The part of bacterial xylose isomerase that this binder covers is mostly greasy: a helix, a strand and the loops beside them offer aromatic and aliphatic side chains, with polar and charged ones around them. Every structure and every outcome here is computed from predicted interfaces, not measured, so whether any design truly binds is unknown.

Target, xylose isomerase: MGRREGYETLLNTDLRQEREQIGRFMQMVVEHKHKIGFQGTLLIEPKPQEPTKHQYDYDVATVYGFLKQFGLEKEIKVNIEANHATLAGHSFHHEIATAIALGIFGSVDANRAIHS
Starting design: PSLIERVLDRVLRFMNRKARAGRRATIIISFSDPEAVADGDEPVVYDPDGDAPVVLDLDDDDDDDDDDDVRVYIYVAFSPDGDPILVVIFRRN

Here is the predicted structure of the unmutated complex.
Amino acid sequence: MGRREGYETLLNTDLRQEREQIGRFMQMVVEHKHKIGFQGTLLIEPKPQEPTKHQYDYDVATVYGFLKQFGLEKEIKVNIEANHATLAGHSFHHEIATAIALGIFGSVDANRAIHS
Amino acid sequence: PSLIERVLDRVLRFMNRKARAGRRATIIISFSDPEAVADGDEPVVYDPDGDAPVVLDLDDDDDDDDDDDVRVYIYVAFSPDGDPILVVIFRRN
């Protein structure tokens, strides 16, 4: 009972706690959306590098892992921006195809500055 | 109802009223890392109506876990077509 689990548990707990806090908030949004009859679509826009490189929403596959963890994959879809797909090291088409394959495609934001 | 629930009710009802017939109301959710605006509570927000953004802490422990709190910034933006967009930004403290 005199164990000092804080040091190692704190590192793992910080990531778990953050994901759980965000996941619960998103579940509350979904619950409230249904409570009031909100007809809109809930979207996440994957962003690999803004504001940091290690985003919880890095790309479509990363978002799917998060959504699946909290049972949200049927309620929340992705909005894919071409510039963010390229920054994540994917083509725009790849991210769209991935979202369709995983059943979470929502919409696109096709910026005219397409990388070649 | 909690503060979070009251804010969600007010904002989502606002979004629902502003959506066009056939709905275009969208909620865009963004995640962030603590280094972006880590120097305080001043969010990087877009405020098309001049309303102050809503800032929420998701901490349900009130004592020693300040470093673990997730802060949520909520504001309304409008698309070029005039459709309302709810922007939700999660930031680590």
């Amino acid at each position: 009972m005199g164990r000092r689990e804080g040091y190692e548990t704190l590192l793992n707990t910080d990531l778990r706690q953050e994901r759980e806090q965000i996941g619960r908030f998103m579940q509350m949004v979904v619950e409230h959306k249904h409570k009031i009859g909100f007809q809109g679509t809930l979207l996440i826009e994957p962003k690999p590098q803004e504001p940091t490189k290690h985003q919880y929403d890095y790309d479509v596959a990363t978002v799917y892992g998060f959504l699946k963890q909290f049972g949200l994959e049927k309620e929340i879809k992705v909005n894919i921006e071409a510039n963010h797909a390229t920054l994540a090291g994917h083509s725009f088409h790849h991210e769209i195809a991935t979202a369709i394959a995983l059943g979470i495609f929502g919409s696109v934001d096709a910026n005219r500055a397409i990388h070649s | 109802p909690s503060l979070i629930e009251r804010v969600l009710d007010r904002v989502l009802r606002f979004m629902n009223r502003k959506a066009r017939a056939g709905r275009r109301a969208t909620i865009i959710i963004s995640f962030s890392d603590p280094e972006a605006v880590a120097d305080g509570d001043e969010p990087v927000v877009y405020d098309p109506d001049g309303d102050a953004p809503v800032v929420l802490d998701l901490d349900d422990d009130d004592d020693d876990d300040d470093d673990d709190d997730v802060r949520v910034y909520i504001y309304v933006a409008f698309s070029p077509d005039g459709d309302p967009i709810l922007v939700v930004i999660f930031r680590r403290n």

On the target, helix residues I22, F25, M26 and V29 lie near strand residues L42, L43 and I44 and loop residues F38 and Y56, while E18, H32 and K47 add charge or polarity. The binder meets them with helix 1, strand 1, the loop after it, and strands 2 to 4. Each step alters the parent sequence, the best design so far. A step that raises predicted affinity supplies the next parent.

Q: The first step makes three replacements: I27E, F31V and D59K. In binder strand 1, I27 packs on the target's F38 and L42 and pairs backbone to backbone with T41 and L43. In the next loop, F31 packs on I22, I44, Y56, D57 and F66, and its backbone hydrogen-bonds to Q55 and D57. Loop residue D59 only grazes Q21. What happens to predicted affinity?

A: Predicted affinity decreases sharply, and the parent sequence is kept. The variant has no reliable pose, so its contacts can't be read. One likely reason is that E27 brings a charge to the greasy F38 and L42, though the three replacements are not separated.

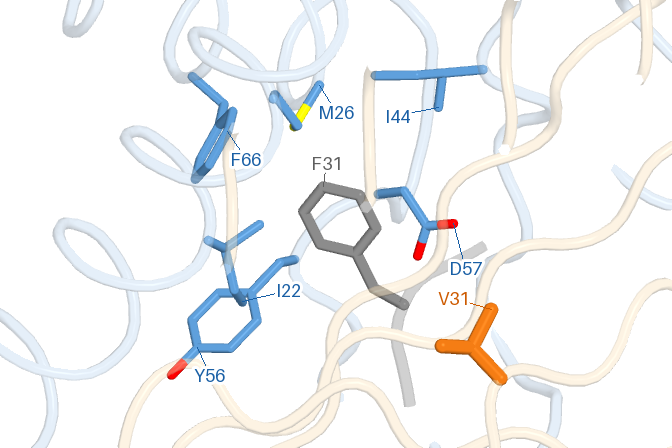
F31V laid onto the earlier design's pose, with the old side chain gray, the new one orange, and target residues I22, M26, I44, Y56, D57 and F66 blue. In every panel, a dashed line is a polar contact in that particular model; the text goes by what most predictions agree on, which may be fewer bonds.

Q: From the same parent, take F31L, D68L and V70A. F31 fills the pocket just described. Loop residue D68 sits near the target's D14, a like charge, and strand 3's V70 packs on E18, Q21 and I22 while its backbone hydrogen-bonds to Q21. Is this set better or worse?

A: Predicted affinity decreases, so the parent sequence stays. The binder shifts: L31 reaches only Y56, L68 packs on Q21, and A70 hardly meets Q21. New contacts from L12, N16 and R24 don't make up for this. Leucine and alanine probably fill less space than the side chains they replace.

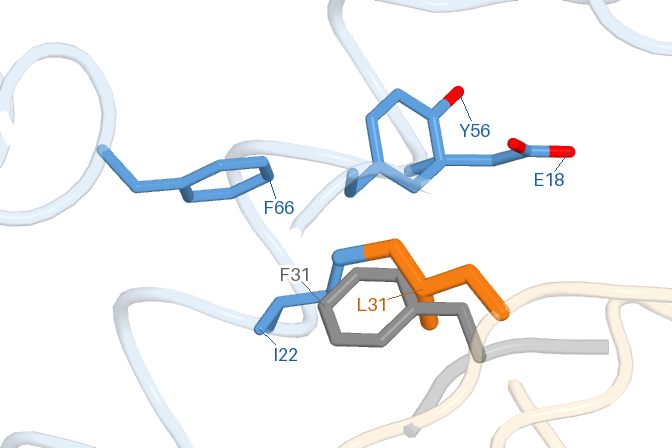
F31L, with the old binder laid onto the new pose and target residues E18, I22, Y56 and F66 drawn.

Q: Now R13I, I29V and D33S. Helix 1's R13 packs on the target's I36. I29, in strand 1, packs on M26 and I44 and pairs backbone to backbone with L43. Loop residue D33 packs on T52. Can the interface absorb these?

A: It is not expected to: predicted affinity decreases by a wide margin, and the parent sequence is unchanged. No trustworthy pose shows where the new side chains go. V29 is smaller than isoleucine and may cover M26 and I44 less well, but its share of the loss is unknown.

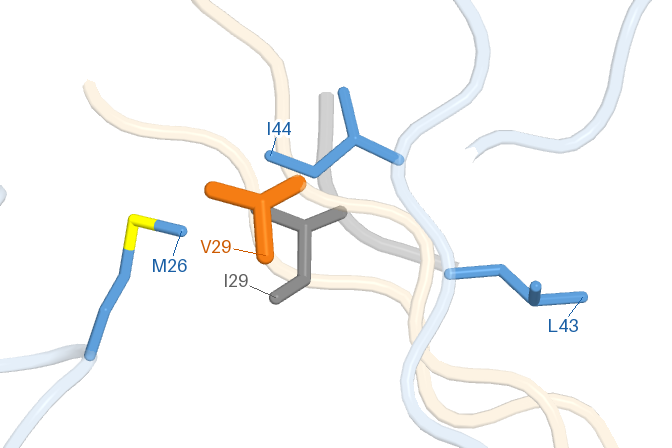
I29V laid onto the earlier design's pose, with target residues M26, L43 and I44 drawn.

Q: What do D9Q, L58I and R92L do together? Helix 1's D9 packs on and hydrogen-bonds to the target's H32. L58, in strand 2, packs on Q21 and F25. Strand 4's R92 packs on E18 and forms a salt bridge with it.

A: The parent sequence remains, because predicted affinity decreases. The new contacts can't be read with confidence. Leucine has no charge to pair with E18, so losing the salt bridge is a plausible part of the cost.

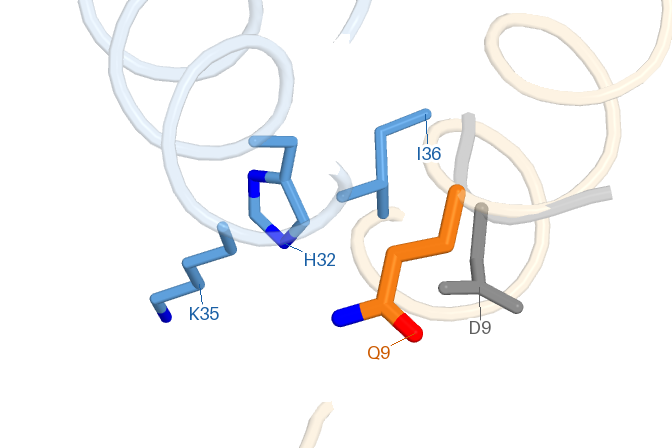
D9Q, with target residues H32, K35 and I36 drawn.

Q: The next step combines I27R, F31Y and V88A. I27 lies against F38 and L42, F31 occupies the pocket around I22, I44 and Y56, and V88 of strand 4 packs on F25. How does the parent respond?

A: Predicted affinity decreases steeply, leaving the parent sequence in place. Again the pose is too uncertain to read. R27 probably suits the greasy F38 and L42 poorly, as any charged side chain might, but the other two replacements may contribute.

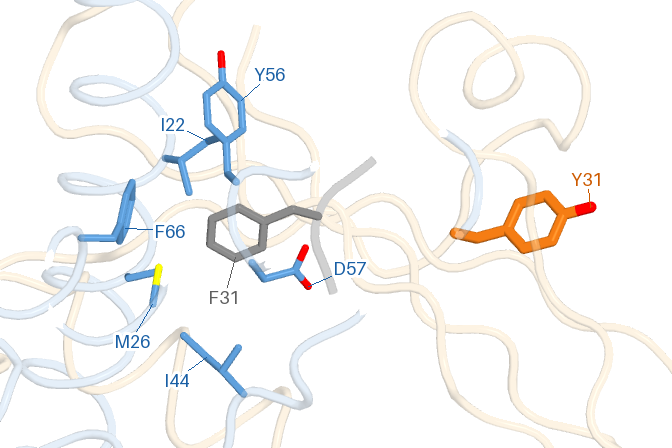
F31Y laid onto the earlier design's pose, with target residues I22, M26, I44, Y56, D57 and F66 drawn.

Q: Consider D9P, A21L and L58P. D9 hydrogen-bonds to H32, L58 packs on Q21 and F25, and helix 1's A21 has no steady contact with the target. Where does predicted affinity go?

A: It decreases severely, and the parent sequence carries on. No dependable pose exists for the variant. The side chain of proline cannot hydrogen-bond to H32 as an aspartate can, which may explain some of the loss.

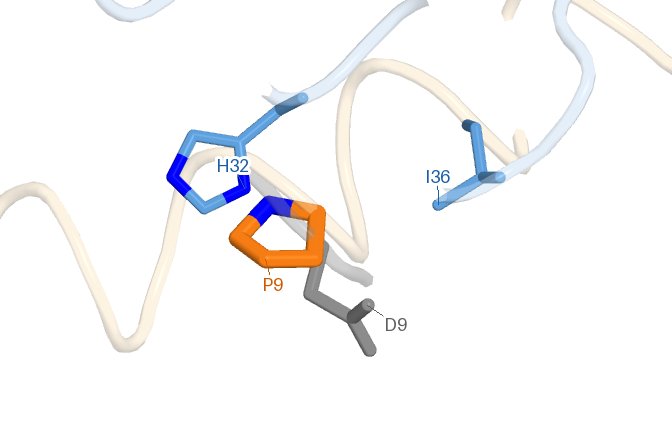
D9P, with target residues H32 and I36 drawn.

Q: Here the replacements are L12M, I29F and D33E. L12, in helix 1, packs on the target's H32. I29 covers M26 and I44, and D33 packs on T52. Does the trio help?

A: Predicted affinity increases greatly, and this variant becomes the parent sequence. M12 now reaches V29, H32, K33 and F38. F29 packs on F25, M26 and V29 and pairs through its backbone with L43 and E45, while E33's backbone hydrogen-bonds to K47. The pose shifts too, with N16 hydrogen-bonding to the backbone of G37 and Q39 and A19 packing on Q39. Larger greasy side chains at 12 and 29 probably suit this patch, but no single replacement can take the credit.

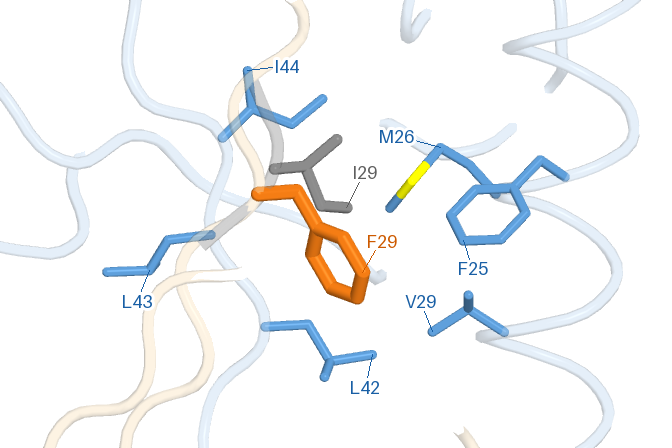
I29F, with target residues F25, M26, V29, L42, L43 and I44 drawn.

Q: Building on that parent, try R20Q, I28F and F31Y. Helix 1's R20 packs on Q39 and hydrogen-bonds to the backbone of G37. Strand 1's I28 packs on L43 and N79. F31 now packs on I22, M26, I44, Y56 and D57. Is there a change?

A: Predicted affinity stays about the same, so the parent sequence is retained. Q20 only brushes Q39, F28 adds E45 to its contacts, and Y31 keeps just I22 and Y56. Gains and losses may roughly cancel.

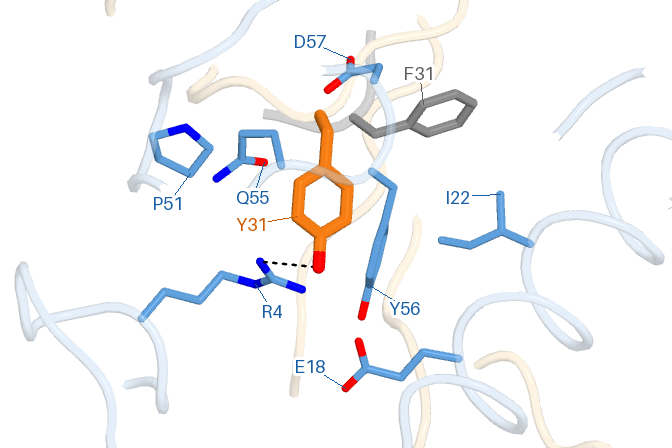
F31Y, with target residues R4, E18, I22, P51, Q55, Y56 and D57 drawn.

Q: What follows from I28T, F29Y and F78A? I28 packs on L43 and N79, F29 on F25, M26 and V29, and strand 3's F78 on Q21, I22 and F25.

A: A large decrease in predicted affinity; the parent sequence holds. The pose moves. T28 hydrogen-bonds to K47, Y29 packs on I22, M26, I44 and D57, and A78 touches nothing steadily. Helix 1 loses its contacts with G37 and Q39. Alanine is probably too small to replace the aromatic ring at 78.

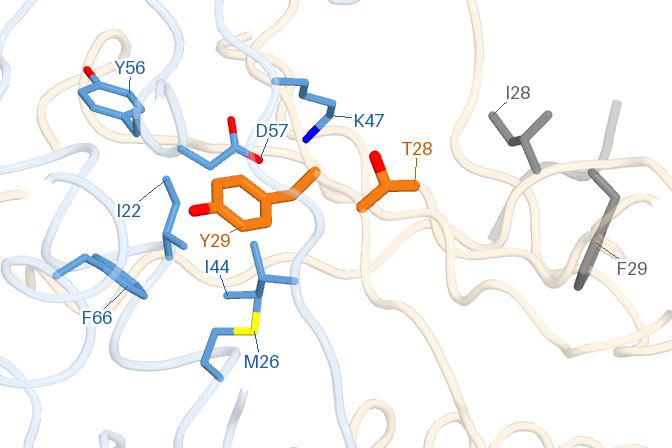
F29Y and I28T, with the old binder laid onto the new pose and target residues I22, M26, I44, K47, Y56, D57 and F66 drawn.

Q: Next come R13M, I27L and F31W. R13 packs on I36, I27 on F38 and L42, and F31 on I22, M26, I44, Y56 and D57. Does this set improve on the parent?

A: No: predicted affinity decreases, and the parent sequence stands. Yet M13 and L27 keep the contacts of the residues they replace, and W31 merely trades M26 for F66. M12 gains I36, while R20 loses Q39. These contacts don't clearly explain the result.

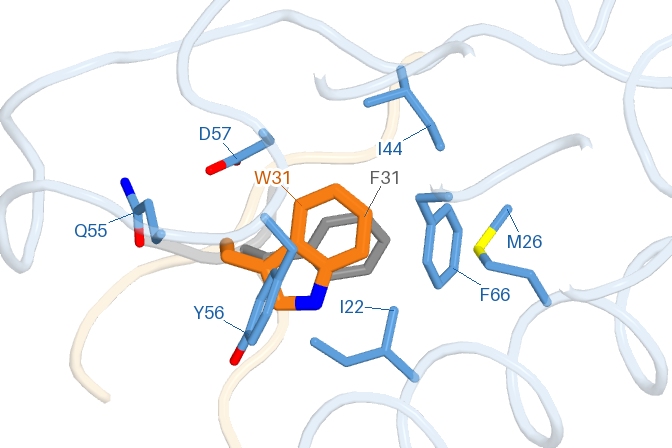
F31W, with target residues I22, M26, I44, Q55, Y56, D57 and F66 drawn.

Q: A19G, F31V and L86F touch three regions. Helix 1's A19 packs on Q39, F31 sits in its pocket, and strand 4's L86 packs on F25. What is the verdict?

A: Predicted affinity decreases strongly, and the parent sequence survives. With no confident placement, the new contacts are unknown. Valine is smaller than phenylalanine and probably leaves the pocket underfilled, though the others could matter.

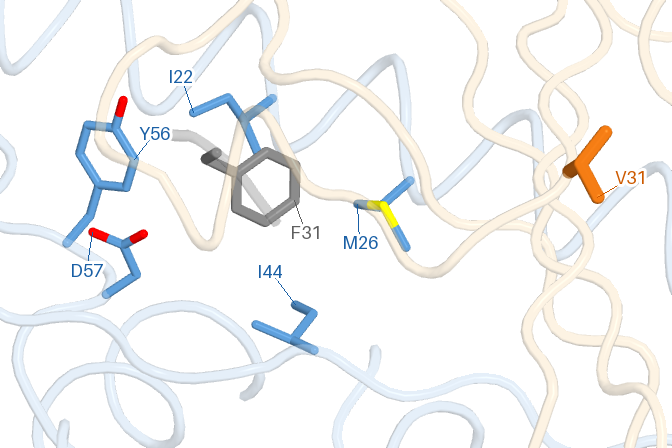
F31V laid onto the earlier design's pose, with target residues I22, M26, I44, Y56 and D57 drawn.

Q: In D9P, A19V and F78R, D9 hydrogen-bonds to H32, A19 packs on Q39, and F78 packs on Q21, I22 and F25. What does the model expect?

A: Predicted affinity decreases, and the parent sequence persists. P9 still packs on H32 but loses the hydrogen bond, and V19 still meets Q39. R78 has no steady contact, perhaps because its charge fits poorly beside I22 and F25. R13 and R20 also lose their contacts.

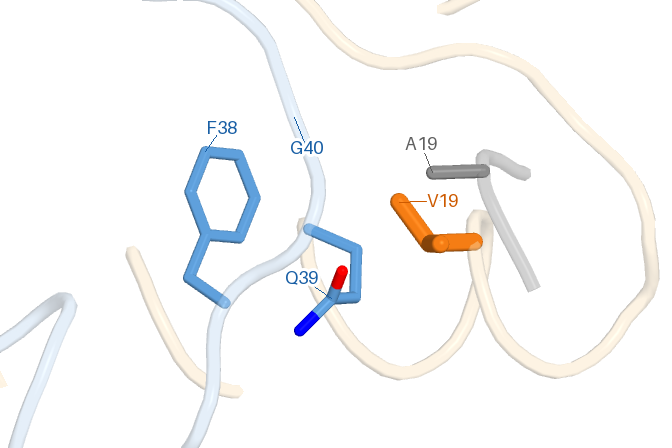
A19V, with target residues F38, Q39 and G40 drawn.

Q: M12N, M15Y and E33H come next. In helix 1, M12 packs on V29, H32, K33 and F38, and M15 on F38. E33's backbone hydrogen-bonds to K47. Which way does the design go?

A: Predicted affinity decreases heavily, so the parent sequence is unaltered. N12 keeps F38 and gains I36, Y15 has no steady contact, and H33 packs on Y56. In the shifted pose D9 loses H32, though E5 and L8 now meet it. Polar, shorter asparagine is probably a weaker partner for this surface than methionine.

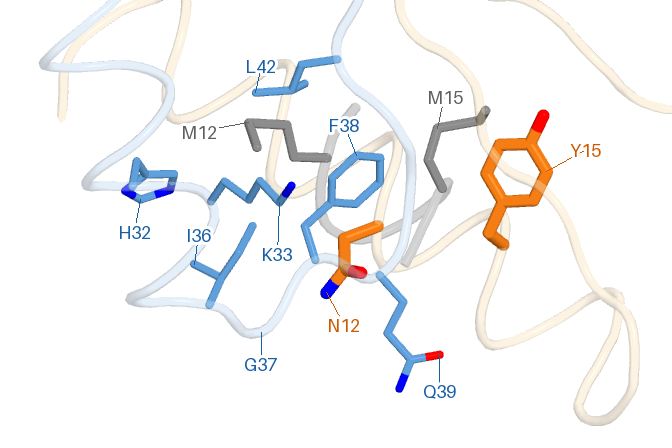
M12N and M15Y, with target residues H32, K33, I36, G37, F38, Q39 and L42 drawn.

Q: How do A25V, F31Y and R71K fare? Strand 1's A25 pairs backbone to backbone with T41, F31 fills its pocket, and strand 3's R71 just grazes D109.

A: Poorly: predicted affinity decreases markedly, and the parent sequence endures. V25 gains F38 and a backbone pairing with L43, but K71 has no steady contact. Y31 moves to E18 and I22 and hydrogen-bonds to Q21. Tyrosine's polar hydroxyl may favor that setting over the greasy pocket. N16, A19 and R20 also lose contacts.

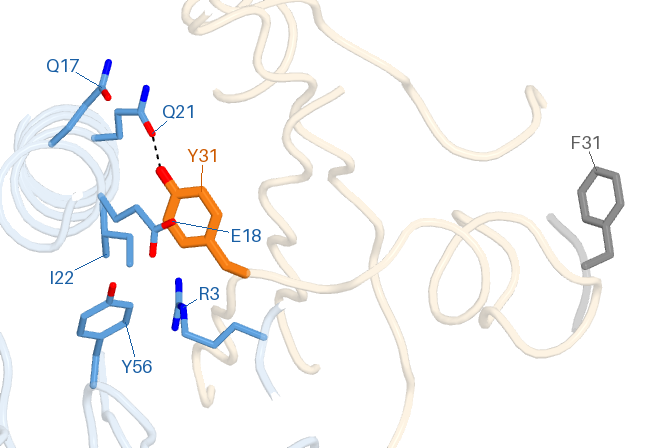
F31Y, with the old binder laid onto the new pose and target residues R3, Q17, E18, Q21, I22 and Y56 drawn.

Q: Take V7A, F31W and P53Q. V7 in helix 1 and P53 in a loop have no steady target contact, while F31 packs on I22, M26, I44, Y56 and D57. Does anything change?

A: Predicted affinity increases, and this variant becomes the parent sequence. W31 holds all five of F31's contacts; A7 and Q53 still touch nothing steadily, and I28 loses L43. Tryptophan's larger aromatic surface may help, but the step doesn't isolate it.

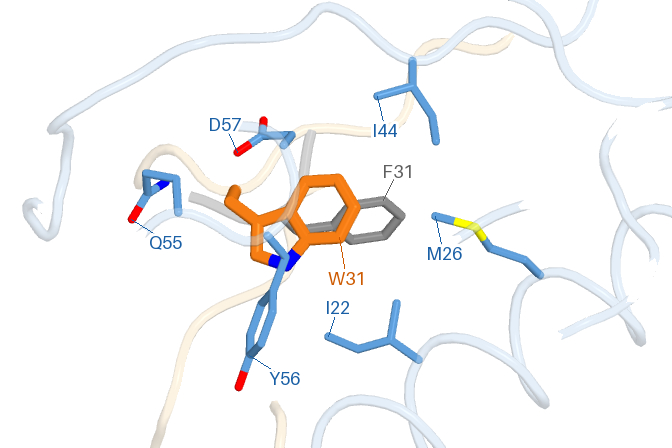
F31W, with target residues I22, M26, I44, Q55, Y56 and D57 drawn.

Q: On this parent, N16E, A19V and I28R are made. N16's side chain hydrogen-bonds to the backbone of G37 and Q39 and packs on F38, A19 packs on Q39, and I28 only skims L43. What is the effect?

A: Predicted affinity decreases drastically, and the parent sequence is kept. E16 turns to H32 and I36, V19 to I36 and F38, and R28 forms a salt bridge with D109. D9 loses H32 and M12 loses V29. The acidic E16 may be drawn to H32, giving up the loop contacts that N16 made.

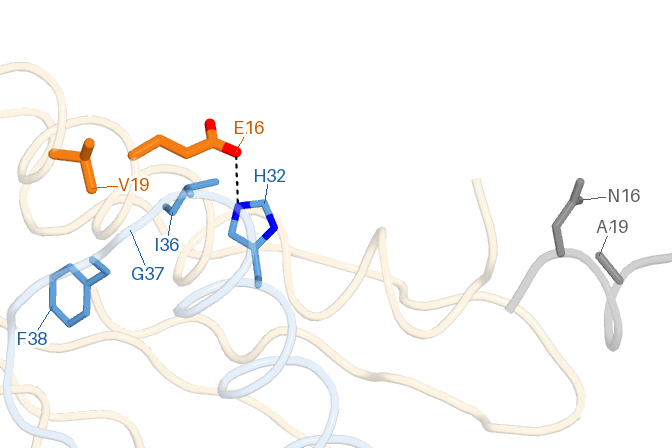
N16E and A19V, with the old binder laid onto the new pose and target residues H32, I36, G37 and F38 drawn.

The best design overall is therefore the one made by V7A, F31W and P53Q on top of L12M, I29F and D33E. Its predicted affinity is far above that of the starting design.

Final design: PSLIERALDRVMRFMNRKARAGRRATIIFSWSEPEAVADGDEPVVYDPDGDAQVVLDLDDDDDDDDDDDVRVYIYVAFSPDGDPILVVIFRRN

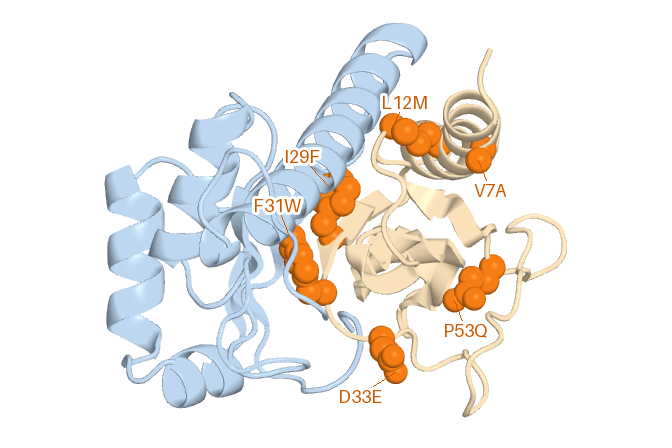
The whole final complex, target pale blue and binder pale orange, with the side chains that differ from the start as orange spheres.

What does this target want from a binder? The predictions favor large greasy side chains at the center: phenylalanine at 29, against M26, V29 and I44, and an aromatic at 31, among I22, M26, I44 and Y56. Tryptophan at 31 appears in both a gain and a loss, tyrosine ranges from neutral to poor, and valine and leucine appear only in losses. Position 27 favors isoleucine against F38 and L42; both charged replacements there come with large losses. Methionine suits position 12, and F78 is best left aromatic. At the edges, the predictions favor keeping D9 near H32, N16 at the G37 to Q39 loop, and R92 opposite E18. What to avoid is charge in the greasy center, small side chains at 31, and polar replacements at 12 and 29. Since replacements always came in threes, each of these lessons is a likely reading, not an isolated effect.